# Reshaping a minibinder against a bacterial thioredoxin family protein

The target is a bacterial thioredoxin family protein.

Target sequence: MNKLVILLSAATLAFTACNSTNTTDNKDKTAVESPKDTTKTPEKAVSGYKVGDEATDFSLKNVDGKQVSLADYKEAKGYIVVFTCNHCPYAKAYEQRIVDLDKKYASLGYPVIAISPNDPVLEPKDSYEEMQKLAKEKKYTFPYLIDEKQDVYPKYGATKTPHVFVLQKENGKNIVKYIGAIDDNYEHPKEVKKKYAELAVDALLAGKPIEENTTLAIGCSIKDKRAE

Starting binder: QYDLDDFIEMAEQLLDEVDDDEERRRRRGDDDDDADIRRLRRRFKRALRRLRDDDDGDYDRRTVRRYQRRMYRRLLRRRRRRRQ

Folding the sequences together gives this model.
């Protein structure tokens, strides 16, 4: 019953694209590998959120066609924001575990909010239509949103799919409390020794510090239309 | 369970993370050089190249998977050490 209320978070449509950077393969460069490695790495200047930062809200199109924002979840204590996608085999390995996270924590005030950051032209298996199909097949109980402009994932500093950001609502602000992997074993769920995301949420629910608030997220790089 | 293209993508993404981790170490000036990681990386790259060039089936995948697991576990341990 309470999960149906969460799913009724209203929203509608949005679109767009563009930014940032990277290229490979110039045919002329076979002789010389990228001679202009003067590109200052994209920067330290924009490295995304760190633990302790305030995460700003967003409005993104859900697989049901409605726009969803974090603010729509008025009863939430926080959020398990997961950047994920259809095509990536690391993300595929975690599909059921993302469902299990929502089943366990949404009613405790920490719903899953899943976001696909990939460009559907570069990765057709991550198209909005394929997202709708997967969400139906896997019976997702949480929103599965598309970052059409590809501008939410850089603010978060997400670099992989899957990549988890646990937020806690504090004084009307969403504060980043954990960044990293779902757990320590993408390949074999029965061999997991540390359930990083659950440990983080459990600590928050208990009013305790999170022991490992940052972990290594292993997954596929994000397919940005602005990179090559 | 993964088709061949998915499996190769998994291996390539892990190798990229290993390379990124090494680059971050060098930028920090950290002298924690791990010869075992360098050896594993070379063997992993070789096995992956053989898998791409010669689609021979489950044995080649198992070798790549074994290196994949070893590299992943070593990255996790190395990251925890740096935090301490």
């Amino acid at each position: 019953m309470n999960k149906l209320v969460i799913l009724l978070s209203a929203a509608t449509l949005a679109f767009t694209a563009c930014n940032s950077t990277n290229t490979t393969d110039n045919k002329d460069k076979t002789a010389v590998e990228s001679p202009k490695d003067t590109t200052k790495t994209p920067e330290k200047a924009v490295s995304g959120y760190k633990v302790g930062d305030e995460a700003t809200d967003f409005s993104l199109k859900n697989v049901d066609g409605k726009q969803v924002s974090l603010a729509d979840y008025k009863e939430a204590k926080g959020y398990i924001v997961v950047f994920t996608c259809n095509h990536c085999p690391y993300a595929k390995a975690y599909e059921q575990r993302i469902v299990d996270l929502d089943k366990k924590y949404a009613s405790l005030g920490y719903p899953v909010i899943a976001i696909s950051p990939n460009d559907p032209v570069l990765e057709p298996k991550d198209s909005y239509e394929e997202m709708q199909k997967l969400a139906k097949e896997k019976k997702y109980t949480f929103p599965y949103l598309i970052d059409e402009k590809q501008d939410v994932y850089p603010k978060y500093g997400a670099t992989k799919t899957p990549h988890v950001f646990v937020l806690q609502k504090e004084n009307g602000k969403n504060i980043v409390k954990y960044i990293g992997a779902i757990d320590d074993n993408y390949e074999h769920p029965k061999e997991v020794k540390k359930k990083y995301a659950e440990l983080a949420v459990d600590a928050l629910l208990a009013g305790k510090p999170i022991e490992e608030n940052t972990t290594l997220a292993i997954g596929c790089s994000i397919k940005d239309k602005r990179a090559e | 369970q993964y088709d061949l293209d998915d499996f190769i993508e998994m291996a390539e993404q892990l190798l990229d993370e290993v390379d990124d981790d090494e680059e971050r170490r060098r930028r920090r000036g950290d002298d924690d050089d791990d010869a075992d990681i360098r050896r594993l990386r070379r063997r992993f790259k070789r096995a992956l190249r053989r898998l791409r060039d010669d689609d021979d089936g489950d044995y080649d995948r198992r070798t790549v998977r074994r290196y994949q697991r070893r590299m992943y576990r070593r990255l996790l341990r190395r990251r925890r050490r740096r935090r301490q």

Every structure and effect described here is computed, and none comes from a binding experiment.

## Candidate 1

Changing the binder's glutamate 9 to glutamine, alanine 11 to leucine and leucine 14 to phenylalanine is expected to hurt badly. In the starting design, our template, Glu9 hydrogen-bonds to target His87, Leu14 rests on target Ile218, and Ala11 has no steady partner. The candidate cannot be placed reliably, so crowding by the larger side chains is only a guess.

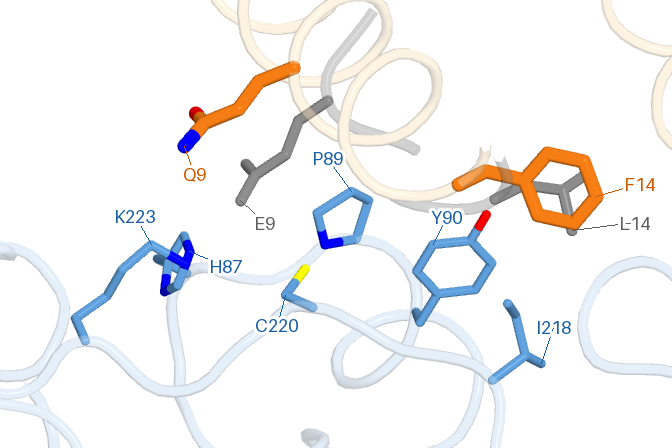
Glutamine 9 and phenylalanine 14 overlaid on the earlier pose near target His87 and Ile218, with old side chains gray, new ones orange and target residues blue. Each close-up shows one of several predicted models, with close polar atoms joined by dashes; the discussion ignores those that don't recur across predictions.

## Candidate 2

With leucine 14 to valine, glutamine 68 to aspartate and arginine 79 to threonine, predicted binding is far weaker. Again no dependable pose emerges. Each replacement is shorter and may fall short of the old target partners: Ile218 for Leu14, the Tyr186 hydrogen bond for Gln68, and Thr215 and Leu216 for Arg79.

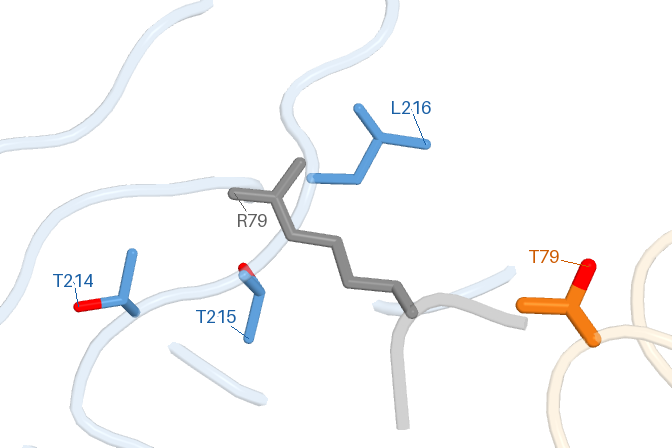
Arginine 79 to threonine, overlaid on the earlier pose beside target Thr214, Thr215 and Leu216.

## Candidate 3

Glutamate 17 to glutamine, together with arginine 79 to histidine, is predicted to boost binding. Position 17 gives up its salt bridge to target Lys160 and its contact with Leu216, but stays on Ile218 and gains a hydrogen bond to the Ala217 backbone. Unlike a carboxylate, the amide can donate as well as accept, which may suit this loop. His79 keeps arginine's packing on target Thr215 and Leu216. The pair shares the credit, and this becomes the template.

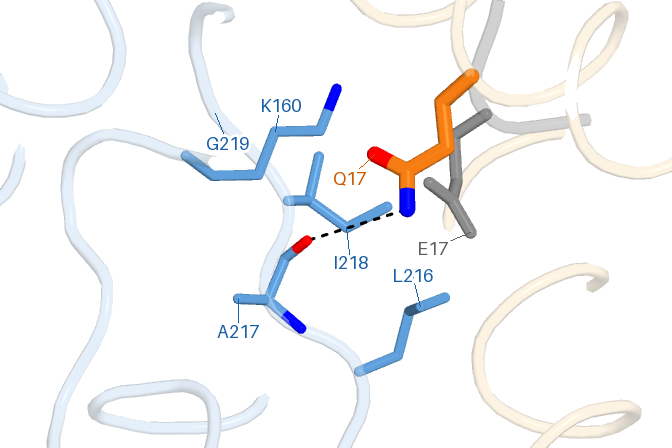
Glutamate 17 to glutamine, with target Lys160, Ala217 and Ile218.

## Candidate 4

The combination of methionine 10 to isoleucine, leucine 14 to tyrosine and arginine 69 to alanine is computed to be very unfavorable. No trustworthy complex results. In the template, Met10 fits among target Pro89, Tyr90 and Tyr186, where a branched isoleucine may sit poorly. Tyrosine adds bulk by target Ile218, and alanine cannot reproduce Arg69's salt bridge to target Glu187 or its hydrogen bond to His188.

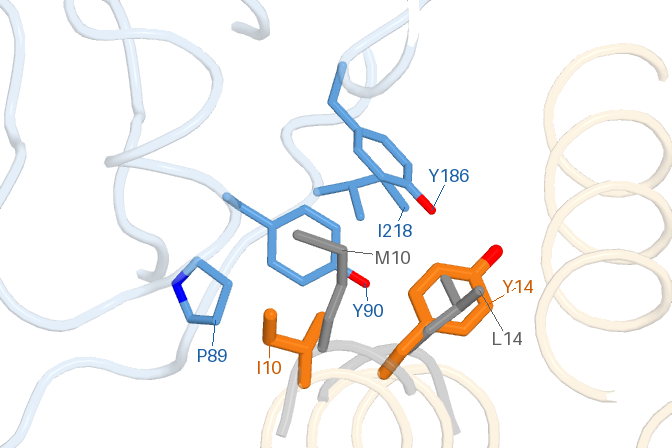
Isoleucine 10 and tyrosine 14, overlaid on the earlier pose near target Pro89, Tyr90, Tyr186 and Ile218.

## Candidate 5

Glutamate 9 to methionine, glutamine 13 to glutamate and arginine 83 to glutamine are together expected to help. Met9 trades a hydrogen bond to target His87 for packing against that ring, and stays on Pro89. Glu13 preserves glutamine's contact with target Cys220 and hydrogen bond to the Ser221 backbone, while its charge adds a salt bridge to Lys223. Gln83 only grazes target Thr214, so the first two substitutions are the likelier contributors. All three pass into the new template.

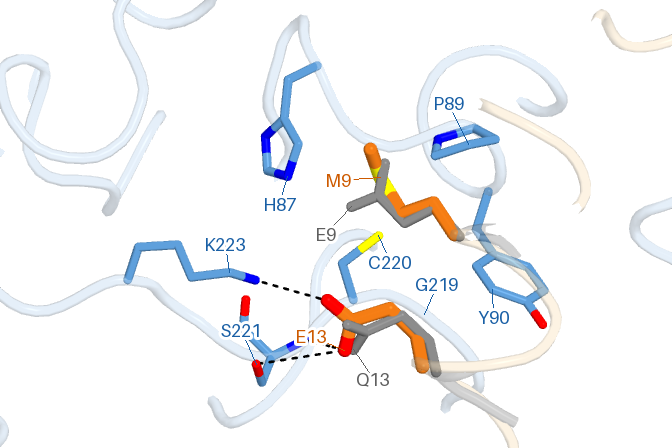
Methionine 9 and glutamate 13, with target His87, Pro89, Cys220, Ser221 and Lys223.

## Candidate 6

Methionine 9 to phenylalanine, glutamate 13 to threonine and arginine 80 to valine are predicted to diminish binding sharply. The binder docks differently, with Phe9 on target Pro89, Tyr90 and Tyr186. Thr13 loses glutamate's hold on target Cys220, Ser221 and Lys223. Val80 has no steady partner, where arginine bonded to target Tyr196 and Glu212. Losing polar anchors on both contacting helices plausibly lets the binder move.

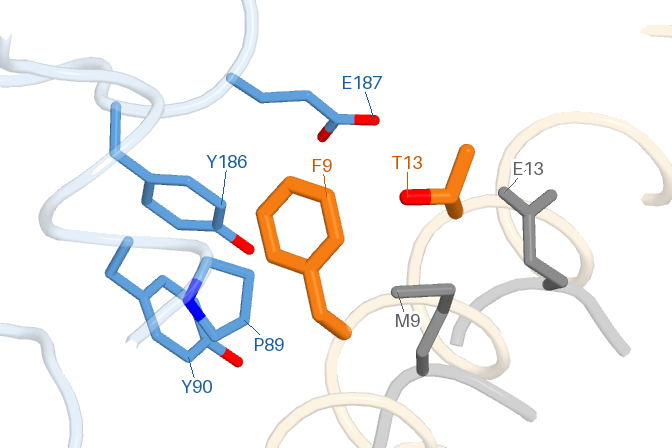
Phenylalanine 9 and threonine 13 near target Pro89, Tyr90, Tyr186 and Glu187, with the old binder overlaid on the new pose.

## Candidate 7

Predicted binding is weaker after aspartate 6 to tyrosine, glutamine 17 to methionine and arginine 24 to glutamate. Tyr6 leans on target Lys92 but cannot form aspartate's salt bridge to it. Met17 packs against target Leu216 and Ile218 without the Ala217 hydrogen bond. Position 24 has no stable contact either way, so the lost polar interactions are the likelier cause.

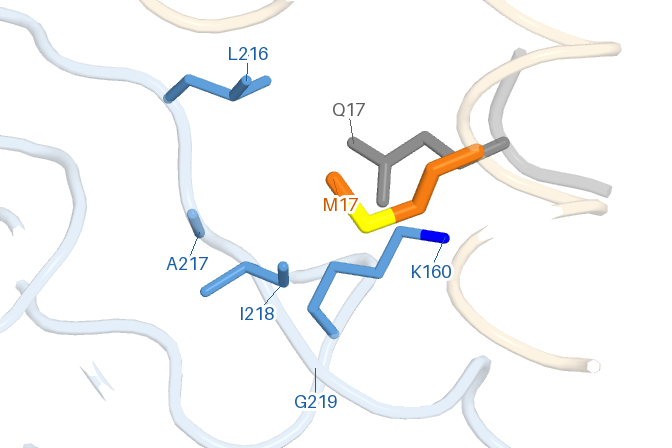
Glutamine 17 to methionine near target Leu216, Ala217 and Ile218, with the old binder overlaid on the new pose.

## Candidate 8

The set of aspartate 55 to glycine, leucine 76 to glutamate and arginine 81 to lysine is predicted to be neutral. Only position 76 engages the target, exchanging leucine's packing on Asp184 and Leu216 for a hydrogen bond to Tyr196. The site apparently accommodates either chemistry, and the template stays as it is.

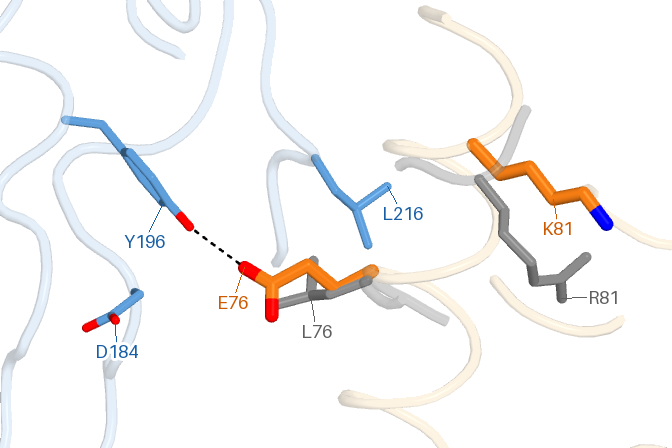
Glutamate 76 and lysine 81, with target Asp184, Tyr196 and Leu216 and the old binder overlaid on the new pose.

## Candidate 9

Alanine 11 to valine plus glutamine 17 to leucine is expected to hurt. Val11 merely brushes target Tyr90. Leu17, like methionine before it, lies on target Leu216 and Ile218 but cannot hydrogen-bond to Ala217. The binder's Leu14 also leaves Ile218, and its Tyr72 leaves target Asp184. Nonpolar packing at 17 seems a poor exchange for the amide.

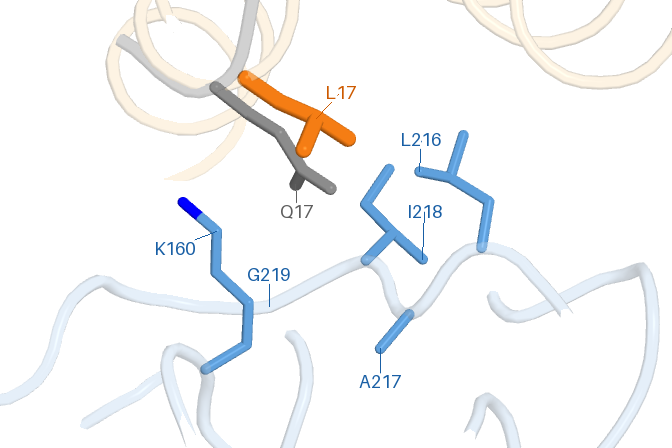
Glutamine 17 to leucine, with target Leu216, Ala217 and Ile218.

## Candidate 10

Substituting glutamine 68 to methionine and tyrosine 72 to isoleucine is predicted to be strongly deleterious. Gln68 hydrogen-bonds to target Tyr90 and Tyr186, whereas methionine finds no lasting partner. Tyr72 spreads across target Asp184, Asn185, Tyr186 and Ile218, hydrogen-bonding to the backbone of the first two. Isoleucine, lacking both ring and hydroxyl, only skims Tyr186, and the pose shifts.

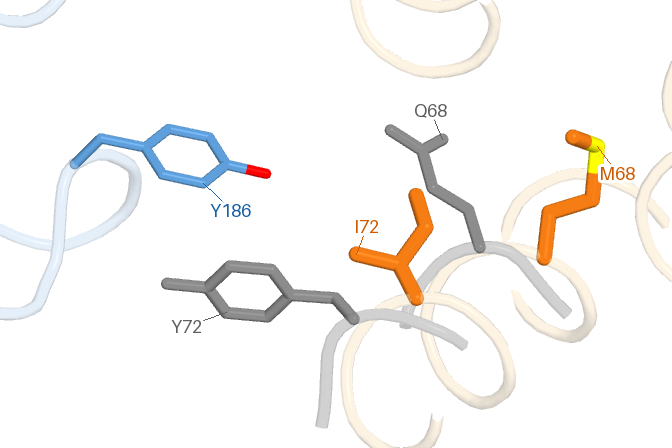
Methionine 68 and isoleucine 72 beside target Tyr186, with the old binder overlaid on the new pose.

## Candidate 11

When tyrosine 72 goes to asparagine and histidine 79 to leucine, predicted binding is much weaker. Leu79 retains the packing on target Thr215 and Leu216, which points suspicion at position 72. Asparagine is polar but seems too short to reach the backbone that tyrosine bonds, and it hardly meets target Tyr186 and Ile218. The binder shifts, and its Arg69 and Arg80 lose their salt bridges.

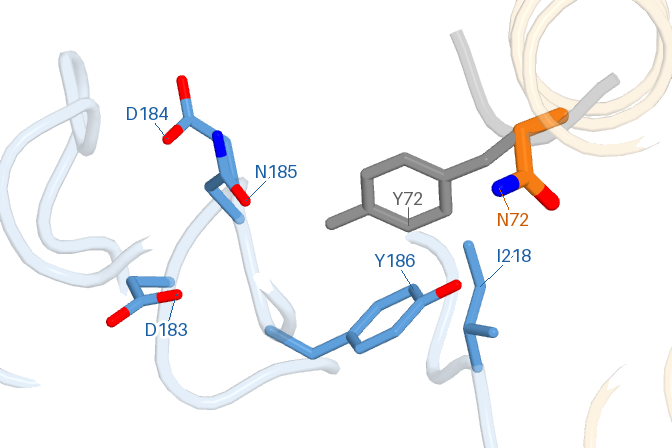
Tyrosine 72 to asparagine, with target Asp184, Asn185, Tyr186 and Ile218.

## Candidate 12

Leucine 14 to methionine with arginine 27 to leucine leaves predicted binding essentially unchanged. Met14 packs on target Tyr186 instead of Ile218, and position 27 remains without a steady contact. A flexible nonpolar chain apparently serves as well as leucine here. The template keeps Leu14 and Arg27.

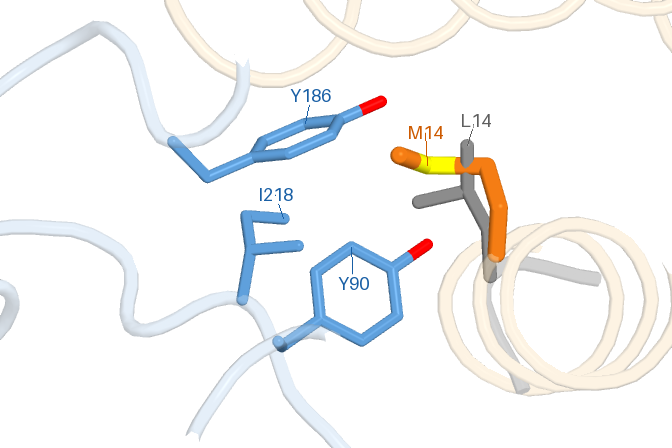
Leucine 14 to methionine, with target Tyr90, Tyr186 and Ile218.

## Candidate 13

Glutamate 13 to lysine, aspartate 20 to serine and arginine 69 to leucine are computed to be highly unfavorable. The binding mode becomes uncertain. Lys13 would bring a positive charge toward target Lys223, and Leu69 cannot pair with target Glu187, so both forfeit salt bridges. Asp20 only brushes target Lys160 in the template and probably matters less.

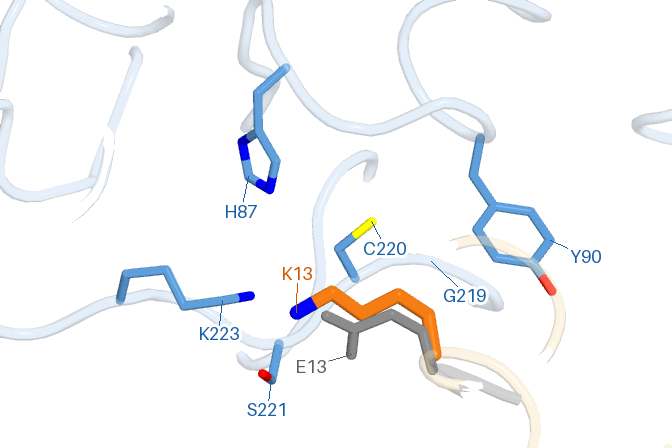
Glutamate 13 to lysine, overlaid on the earlier pose near target Cys220, Ser221 and Lys223.

## Candidate 14

Combining glutamate 13 to aspartate, glutamine 17 to glutamate and arginine 80 to leucine is expected to hurt severely. Without a convincing pose, the explanation is tentative. Asp13 keeps the charge but may not reach both Ser221 and Lys223 on the target. Glu17 reverses an earlier substitution, and Leu80 cannot make arginine's polar links to target Tyr196 and Glu212.

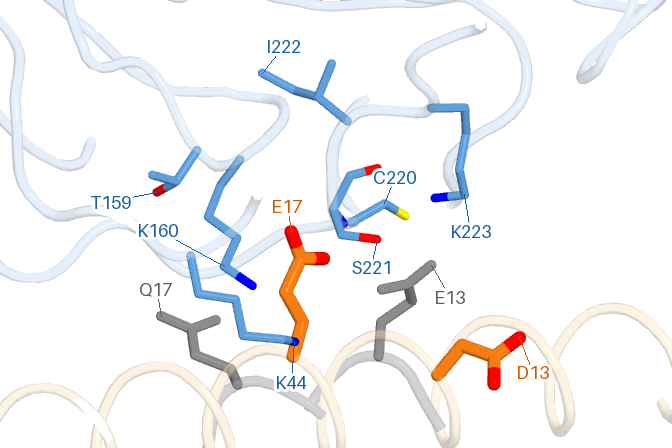
Aspartate 13 and glutamate 17, overlaid on the earlier pose near target Lys160, Ser221 and Lys223.

## Candidate 15

Aspartate 20 to lysine, glutamine 68 to phenylalanine and arginine 69 to histidine are predicted to diminish binding. Phe68 packs against target Tyr90 and Tyr186 instead of hydrogen-bonding to them, and Lys20 loses the faint contact with target Lys160. His69 offers target Glu187 a hydrogen bond in place of a salt bridge. The binder's Arg65 now pairs with Glu187, but apparently cannot compensate.

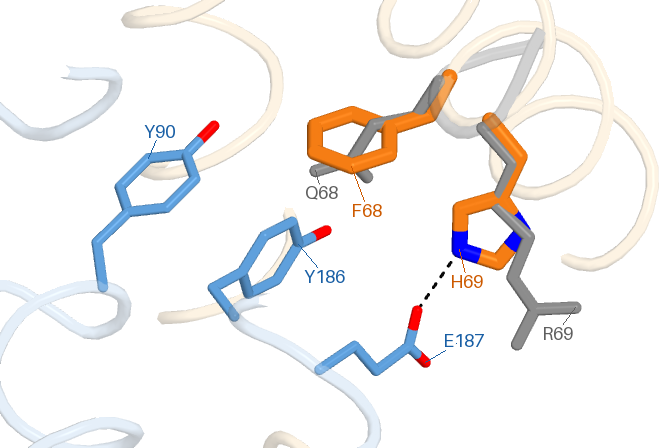
Phenylalanine 68 and histidine 69 near target Tyr90, Tyr186 and Glu187, with the old binder overlaid on the new pose.

## Candidate 16

With arginine 27 to aspartate and leucine 75 to tyrosine, predicted binding is weaker. Tyr75 packs on target Leu216 and Ile218, which leucine scarcely reaches, and the binder's Leu76 also gains Ile218. Position 27 has no steady partner before or after. The contacts do not explain this loss.

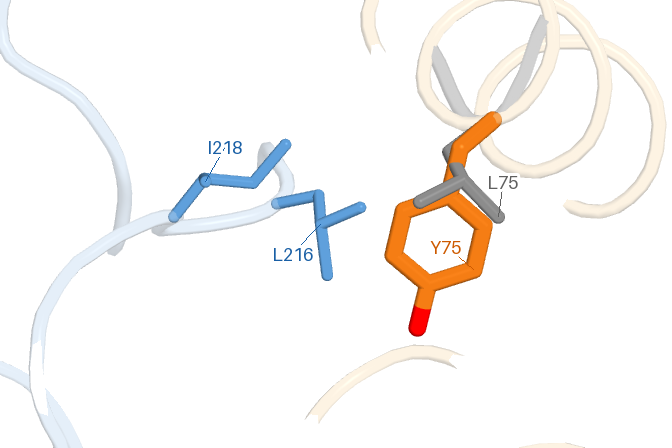
Leucine 75 to tyrosine beside target Leu216 and Ile218, with the old binder overlaid on the new pose.

## Candidate 17

Alanine 11 to phenylalanine, glutamine 17 to methionine and histidine 79 to threonine are predicted to be highly deleterious. Phe11 gains no stable contact. Met17 packs on target Lys160, Leu216 and Ile218, but again lacks the Ala217 hydrogen bond. Thr79 leaves target Thr215 and only grazes Leu216, suggesting that this position needs a longer side chain.

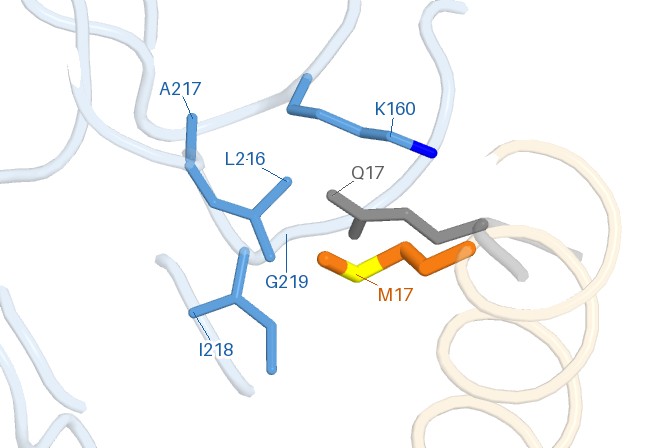
Glutamine 17 to methionine, with target Lys160, Leu216, Ala217 and Ile218.

## What this target wants from a binder

The best design is candidate 5, which carries Met9, Glu13, Gln17, His79 and Gln83. It has a confidently modelled interface, and its predicted binding is far stronger than the starting design's.

Final binder: QYDLDDFIMMAEELLDQVDDDEERRRRRGDDDDDADIRRLRRRFKRALRRLRDDDDGDYDRRTVRRYQRRMYRRLLRRHRRRQQ

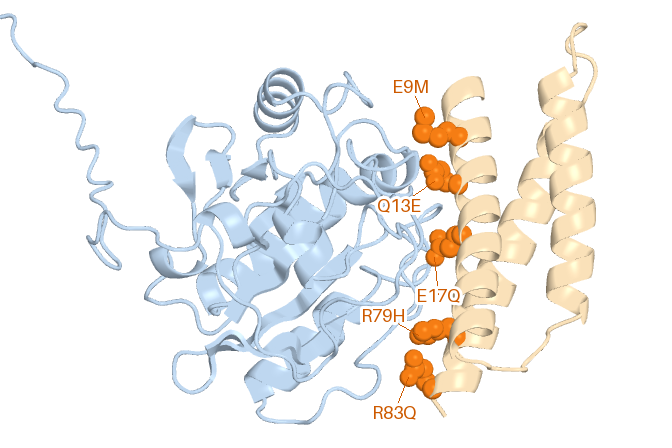
The final complex, with the target pale blue, the binder pale orange and side chains that differ from the start as orange spheres.

Substitutions always came in groups, so each preference is an inference. On the binder's first helix, the predictions favor flexible nonpolar chains at 9 and 10 against target Pro89 and its aromatic neighbors, and leucine or methionine at 14. Around these they favor aspartate at 6 for target Lys92, glutamate at 13 for Ser221 and Lys223, and glutamine at 17 for the Ala217 backbone.

On the third helix, they favor tyrosine at 72, whose ring and hydroxyl both engage the target's loop from Asp184 to Tyr186. Gln68 supplies hydrogen bonds to target Tyr90 and Tyr186, while Arg69 and Arg80 pair with target Glu187 and Glu212. Position 79 seems to need enough reach to cover target Thr215 and Leu216, whereas 76 tolerates leucine or glutamate.

The predictions argue against shrinking Tyr72, shortening Glu13 or reversing its charge, and putting aromatic rings at 14. They also disfavor trading the polar anchors at 17, 68, 69 and 80 for nonpolar side chains, even when the replacement adds packing.